The target is the killer suppression protein from Candidatus Falkowbacteria.

Target sequence: MEIHYTKKALKKMCPDWQCIRSFGDLIGRITLRRIIELKAAACLEDLKNAPGRHEELKGDRRLQLSCRLDASRRLIYTPFGNPSDYIENNGLVWKKVNAVEIIEAVNYHQE

Starting nanobody, numbered sequentially along the chain: QVQLQESGGGLVQAGGSLRLSCAASGSIFSIDFLGWYRQAPGKQRELVAVIYRGETFYADSVKGRFTISRDNAKNTVYLQMDSLRPEDTAVYYCNADGEGPVIRSYWGQGTQVTVSS

Here is the predicted structure of the unmutated complex.
């Protein structure tokens, strides 16, 4: 599917090696792998069985999604395009998401 | 256990070409993220090219000159290096990452590439 980047994410995660420089060798390679997996999917539904345990976020990140980079780190992304194309009955329809925007990588364990 | 064996290095004049090979053997049922790294004397190891699920990515310094490819039937990854420059002189390493909750990385012993002016 199409991959877009927020301005902040573009600076850190350009597919041409910026992930490696931003996150180091190991986490950078995993991040690049996740981006490639997103590119290879026809729609978000294809990711339900993909590596990285893609899931919808709740609360302040409602309608955003995450996938795992390691035990504590996540890649955050959102559907890209007109919301009327992929939101039905106030819920995200995964089959209808064919473009995403990468927002950031976050660390849930700050130790 | 996964083992990686590089070959195809050598001495070549600037503007020349070399093709590196990396053969994988052992228990590699889910090894599909493959790359080439290089390390010049006195420098840190740097990522050169990656192939994963048919997608390829290159360092800016080699883009347009190097091509990574894979033969799944032979469990072999290649690096075709064209328009070689003296600054491409380095030991080239093959790398493979496994899948799982803990990423295991496998490395070859390296092959020397020397580009003379």
């Amino acid at each position: 599917m199409e991959i877009h980047y927020t301005k902040k994410a573009l600076k850190k995660m350009c597919p041409d090696w910026q992930c490696i420089r931003s996150f180091g060798d190991l986490i950078g390679r995993i991040t690049l792998r996740r981006i490639i997996e997103l590119k290879a999917a026809a729609c978000l539904e294809d990711l339900k069985n993909a590596p990285g345990r893609h899931e919808e976020l709740k609360g302040d990140r409602r309608l955003q999604l995450s996938c795992r980079l390691d035990a504590s780190r996540r890649l955050i992304y959102t559907p890209f395009g007109n919301p009327s194309d992929y939101i039905e009955n106030n819920g995200l329809v995964w089959k209808k998401v064919n473009a995403v925007e990468i927002i950031e990588a976050v660390n849930y364990h700050q130790e | 256990q996964v083992q990686l064996q590089e070959s195809g290095g050598g001495l070549v004049q600037a503007g020349g070409s070399l093709r590196l090979s990396c053969a994988a053997s052992g228990s590699i049922f889910s090894i599909d993220f493959l790359g080439w790294y290089r390390q010049a004397p006195g420098k840190q190891r740097e990522l050169v090219a990656v192939i994963y699920r048919g997608e390829t990515f290159y360092a800016d310094s080699v883009k347009g000159r190097f091509t990574i490819s894979r033969d799944n039937a032979k469990n072999t990854v290649y690096l075709q290096m064209d328009s070689l420059r003296p600054e491409d002189t380095a030991v080239y390493y093959c790398n493979a990452d496994g899948e799982g909750p803990v990423i295991r990385s496998y490395w070859g012993q390296g092959t020397q590439v020397t580009v003379s002016s």

All complexes here are modeled, and every binding outcome is a prediction drawn from them, not a measurement.

## Mutant 1: V50D/F57Y

Q: What does V50D/F57Y do in CDR2?

A: It is expected to hurt, so the starting design remains the reference. Binder Val50 and Phe57 both rest against target Trp17, with Phe57 also reaching Pro15, Leu32 and Ile36. The mutant cannot be placed reliably, perhaps because polar groups suit this greasy patch poorly.

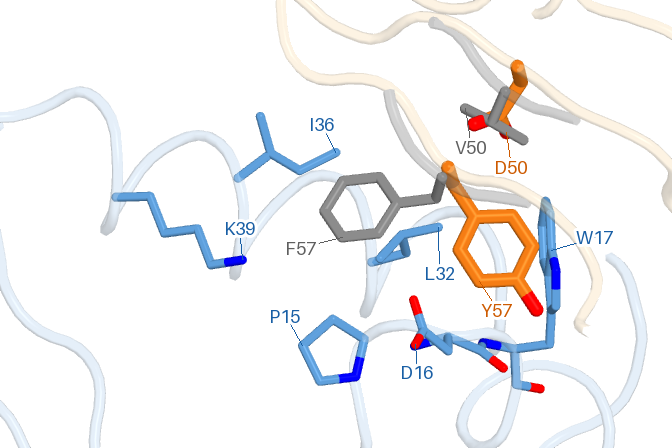
V50D/F57Y overlaid on the reference pose near target Trp17 and Ile36, with old side chains gray, new ones orange and target residues blue. Here and below, any dashes link polar atoms that lie close in one sampled model; the description keeps to bonds found in a majority of the models.

## Mutant 2: Y58R/D97L

Q: How does Y58R/D97L compare?

A: It is a far better predicted binder and becomes the reference. In CDR3, Asp97 formed a salt bridge with target Arg29, whereas Leu97 nestles against Leu26, Arg29 and Ile30. In CDR2, Arg58 only grazes target Trp17, losing a backbone hydrogen bond. Broader nonpolar packing plausibly outweighs the lost polar contacts, though neither substitution is tested alone.

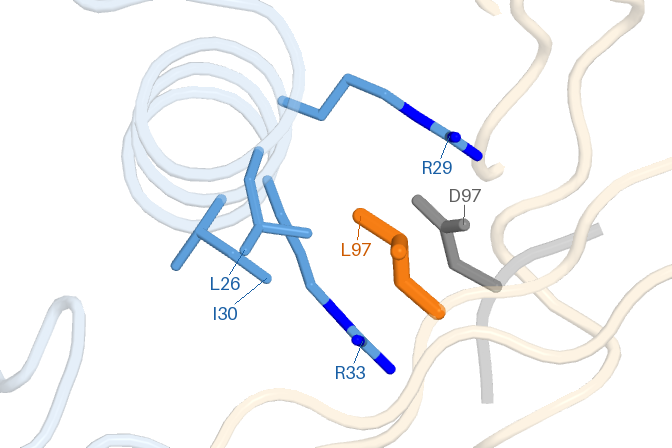
D97L beside target Leu26, Arg29 and Ile30.

## Mutant 3: V50W/E55W/A59Y/L97E

Q: What comes of V50W/E55W/A59Y/L97E?

A: It underperforms badly in silico and is dropped. Three large aromatics replace CDR2 residues touching target Arg29, Ile36, Lys39 and Trp17, while binder position 97 turns acidic again. Crowding and lost packing are possible causes, but no dependable complex emerges.

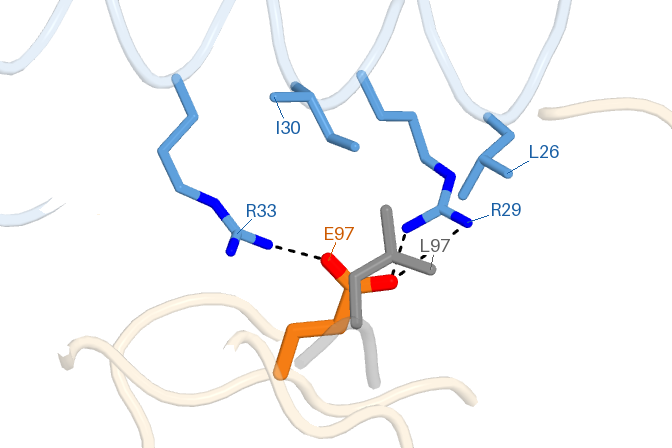
L97E near target Leu26, Arg29 and Ile30.

## Mutant 4: Y52W/I103V

Q: How does Y52W/I103V fare?

A: It is expected to reduce affinity sharply, and the reference stands. In CDR2, Tyr52 lies against target Arg33 and Ile36 and hydrogen-bonds to Glu37. In CDR3, Ile103 meets target Leu26, Ile30 and Asp70. The mutant's placement is uncertain, but tryptophan lacks the hydroxyl and valine has less reach.

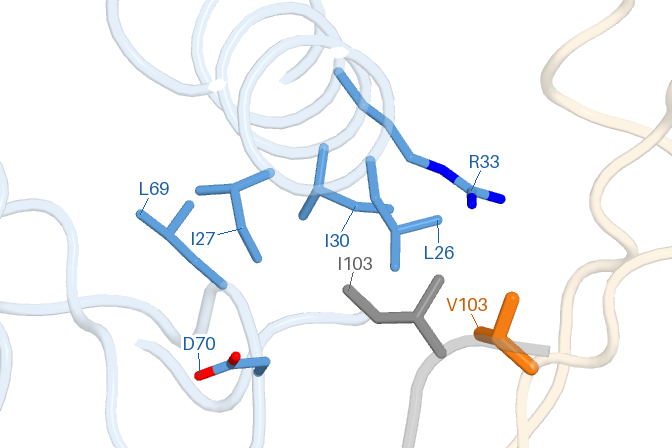
I103V overlaid on the reference pose near target Leu26, Ile30 and Asp70.

## Mutant 5: F57M/G100Q

Q: What is the effect of F57M/G100Q?

A: It performs about equally in silico and is not kept. Binder Met57 retains the phenylalanine's contacts with target Asp16, Trp17 and Leu32 but loses Ile36, while Gln100 in CDR3 merely brushes target Pro51. Position 57 apparently needs no aromatic ring.

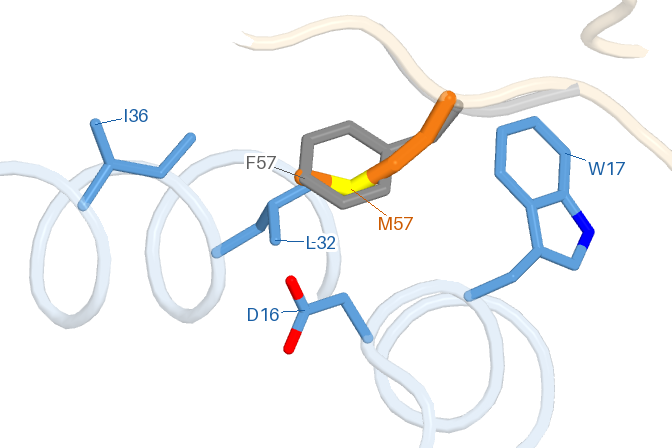
F57M beside target Trp17, Leu32 and Ile36.

## Mutant 6: L97R/P101Y

Q: What does L97R/P101Y do in CDR3?

A: The result is a much poorer predicted binder, so the reference holds. The substitutions remove the leucine against target Leu26, Arg29 and Ile30 and the proline against target Arg68 and Ala71. No convincing pose results. A positive charge beside Arg29 may be repelled.

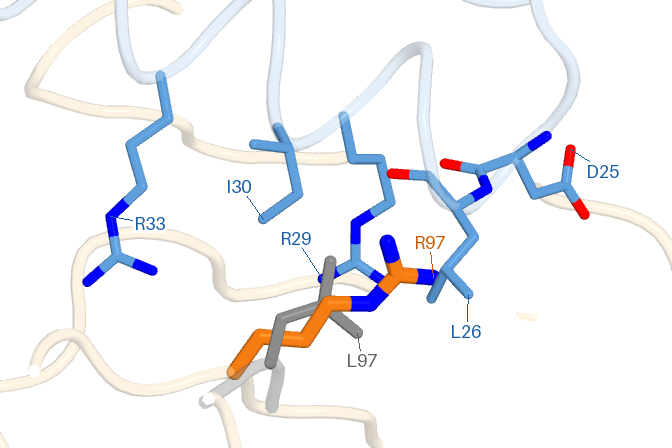
L97R overlaid on the reference pose near target Leu26, Arg29 and Arg33.

## Mutant 7: F57P/I103W

Q: Where does F57P/I103W land?

A: It is expected to enhance affinity and becomes the reference. Binder Trp103 gives up target Leu26 and Asp70 but keeps Ile30, leans on Arg33 and hydrogen-bonds to the Leu69 backbone. Binder Pro57 touches the same residues as methionine did in mutant 5. That hints that the gain comes from tryptophan, whose broad ring suits arginine, although proline may also stiffen CDR2.

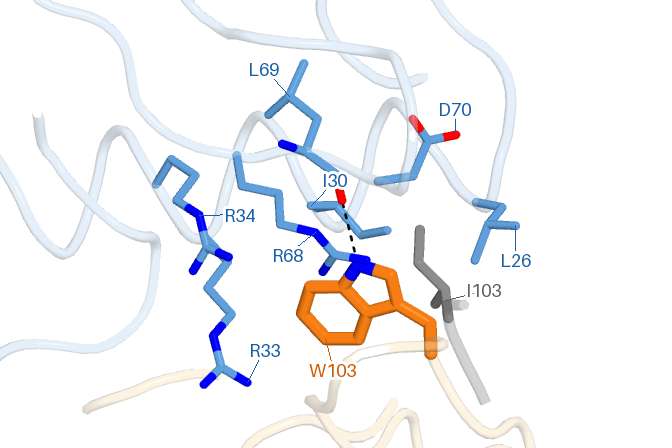
I103W among target Ile30, Arg33 and Leu69.

## Mutant 8: L34E/N95F

Q: What happens with L34E/N95F?

A: The pair is expected to hurt considerably and is discarded. Leu34 in CDR1 hardly meets target Arg29, while Asn95 in CDR3 hydrogen-bonds to it. Phenylalanine's side chain cannot do that, and glutamate might disturb the nanobody's core, but there is no trustworthy pose to check.

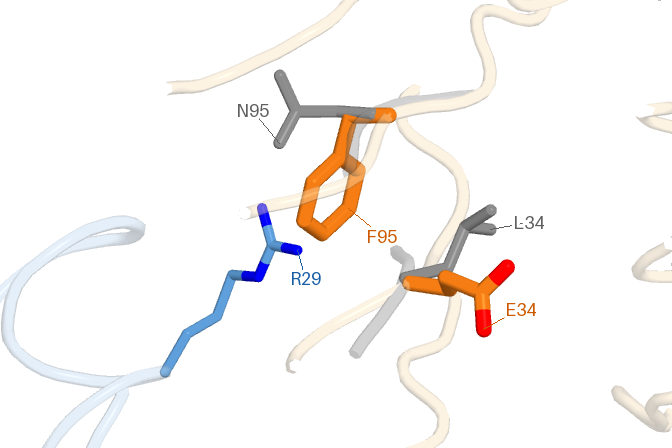
L34E/N95F overlaid on the reference pose near target Arg29.

## Mutant 9: Y52H/P101G

Q: How does Y52H/P101G perform?

A: It strongly underperforms in silico, leaving the reference unchanged. The complex is too uncertain to show new contacts. Histidine may be too short to reach target Glu37 as binder Tyr52 does, and glycine may loosen CDR3 where Pro101 made a backbone hydrogen bond to target Arg68.

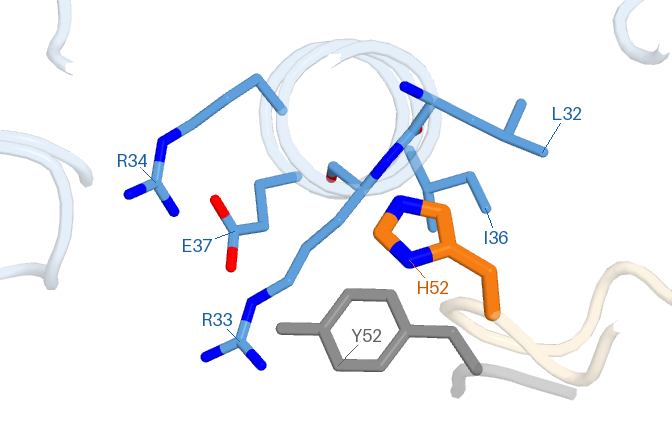
Y52H overlaid on the reference pose near target Arg33, Ile36 and Glu37.

## Mutant 10: F33W/W103E

Q: What does F33W/W103E change?

A: It is expected to reduce affinity and is set aside. In CDR1, Trp33 adds target Leu32 to the existing Arg29 and Arg33 contacts. Binder Glu103 gains a salt bridge to target Arg33 but loses the packing against it and the bond to Leu69. Charge pairing seems a poor exchange for the ring.

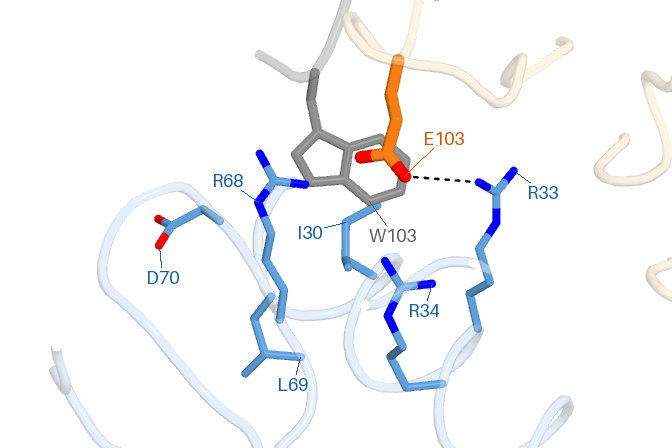
W103E near target Ile30, Arg33 and Leu69.

## Mutant 11: F33M/R58Y

Q: What about F33M/R58Y, which restores the starting tyrosine?

A: It is a poorer predicted binder, and the reference stays. Binder Met33 still lies against target Arg29 and Arg33, and Tyr58 skims target Trp17 just as arginine did. These local contacts do not explain the decline, though elsewhere binder Val50 loses touch with Trp17.

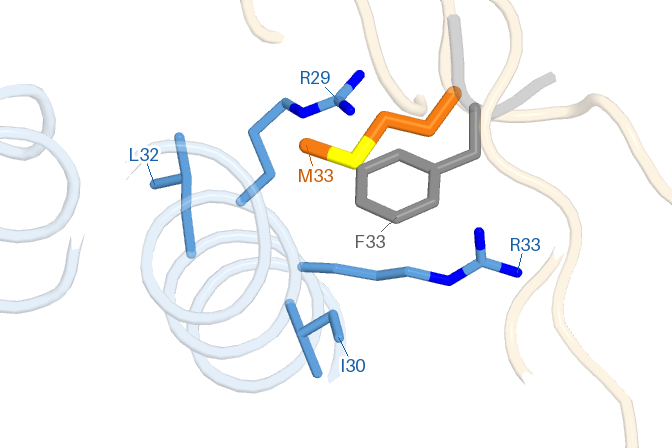
F33M beside target Arg29 and Arg33.

## Mutant 12: Y52L/A59V

Q: How does CDR2 respond to Y52L/A59V?

A: The change is expected to hurt greatly and is not adopted. Leucine cannot reproduce the tyrosine's hydrogen bond to target Glu37, and valine adds bulk where binder Ala59 meets target Trp17. Either could matter, but the binding geometry is unresolved.

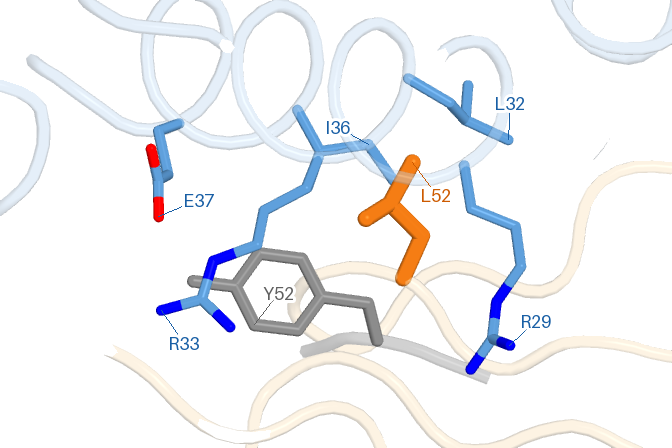
Y52L overlaid on the reference pose near target Arg33, Ile36 and Glu37.

## Mutant 13: L97E/W103F

Q: What follows from L97E/W103F?

A: It underperforms by a wide margin in silico, so the reference remains. Binder Glu97 forms a salt bridge with target Arg29 but loses Leu26. Binder Phe103 keeps target Ile30 while losing Arg33 and Leu69. Once again, a salt bridge apparently fails to make up for thinner packing.

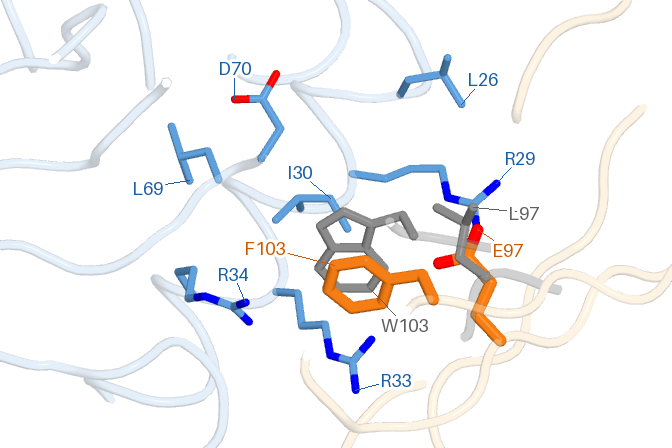
L97E/W103F near target Leu26, Arg29, Ile30 and Arg33.

## Mutant 14: E55D/G100Y

Q: How does E55D/G100Y measure up?

A: It is a far poorer predicted binder and is dropped. Binder Asp55 still touches target Ile36, while Tyr100 rests on target Arg68 in place of glycine's backbone hydrogen bond. Binder Pro101 also loses its bond to Arg68, and Trp103 leaves target Arg33, suggesting that CDR3 shifts unfavorably.

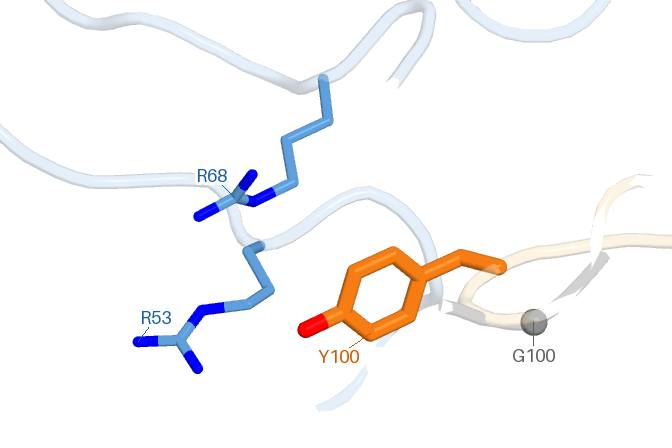
G100Y near target Arg53 and Arg68.

## Mutant 15: I31K/F33L/R53L/E55Y

Q: What does I31K/F33L/R53L/E55Y do across CDR1 and CDR2?

A: It outperforms the reference in silico and replaces it. Binder Lys31 makes a backbone hydrogen bond to target Arg33, where isoleucine had no steady contact, and Leu33 preserves the packing on target Arg29 and Arg33. Binder Leu53 settles onto target Ile36 and Glu37, which arginine scarcely reached, and Tyr55 adds target Lys39 to the Ile36 contact. Fuller coverage of this helix may explain the gain, but no single substitution can be credited.

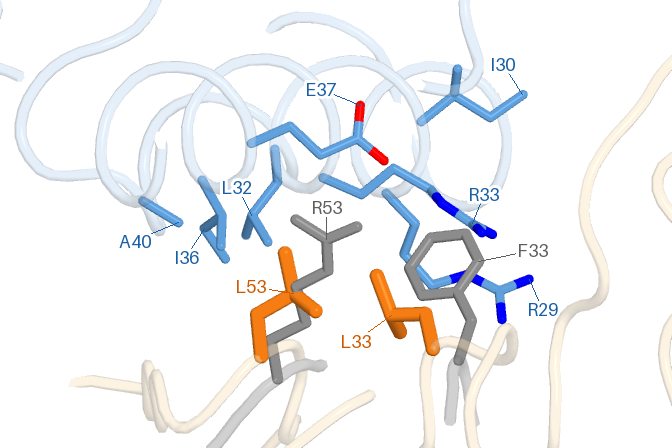
F33L/R53L along target Arg29, Arg33, Ile36 and Glu37.

## Mutant 16: Y52Q/Y55L

Q: How does Y52Q/Y55L turn out?

A: It is expected to reduce affinity substantially and is not kept. Binder Gln52 still hydrogen-bonds to target Glu37 but no longer packs against it, while Leu55 retains target Ile36 and Lys39. With so much preserved, the aromatic rings themselves may matter.

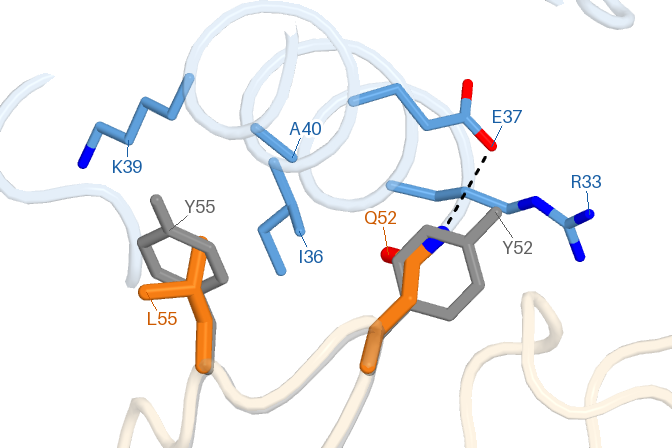
Y52Q/Y55L beside target Ile36, Glu37 and Lys39.

## What the target wants

The best design is mutant 15, a far better predicted binder than the start, with a confidently modeled interface. It carries I31K/F33L/R53L/E55Y/F57P/Y58R/D97L/I103W.

Final sequence: QVQLQESGGGLVQAGGSLRLSCAASGSIFSKDLLGWYRQAPGKQRELVAVIYLGYTPRADSVKGRFTISRDNAKNTVYLQMDSLRPEDTAVYYCNALGEGPVWRSYWGQGTQVTVSS

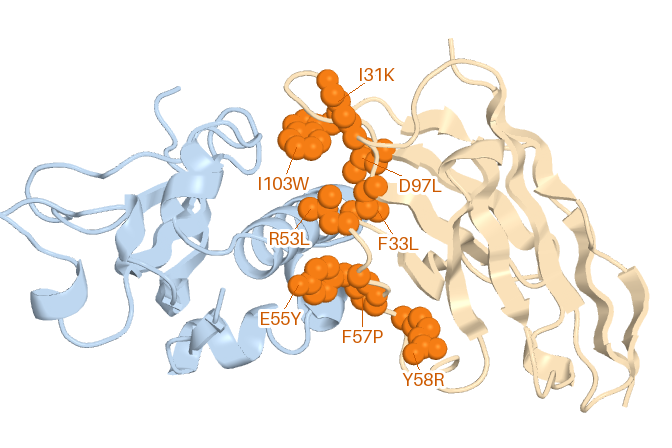
The final complex, with the target pale blue, the binder pale orange and side chains that differ from the start as orange spheres.

The predictions favor nonpolar and aromatic side chains along the target helix from Leu26 to Lys39, even against its charged residues. On the binder, that means leucine at 97 against target Leu26 and Arg29, tryptophan at 103 against Ile30, and leucine at 53 and tyrosines at 52 and 55 around Ile36. Compact binder residues Val50, Pro57 and Ala59 join Leu47 around target Trp17. Binder Tyr37 and Asn95 supply hydrogen bonds to target Arg29, and Glu99 pairs with target Arg33 and Arg34.

Since substitutions always come in groups, rules for single positions remain inferences. Still, the predictions favor avoiding charge at binder position 97, acidic or bulky residues at 50, and glutamate at 103. Most consistently, they favor keeping Tyr52, which offers both a ring for packing and a hydroxyl for target Glu37.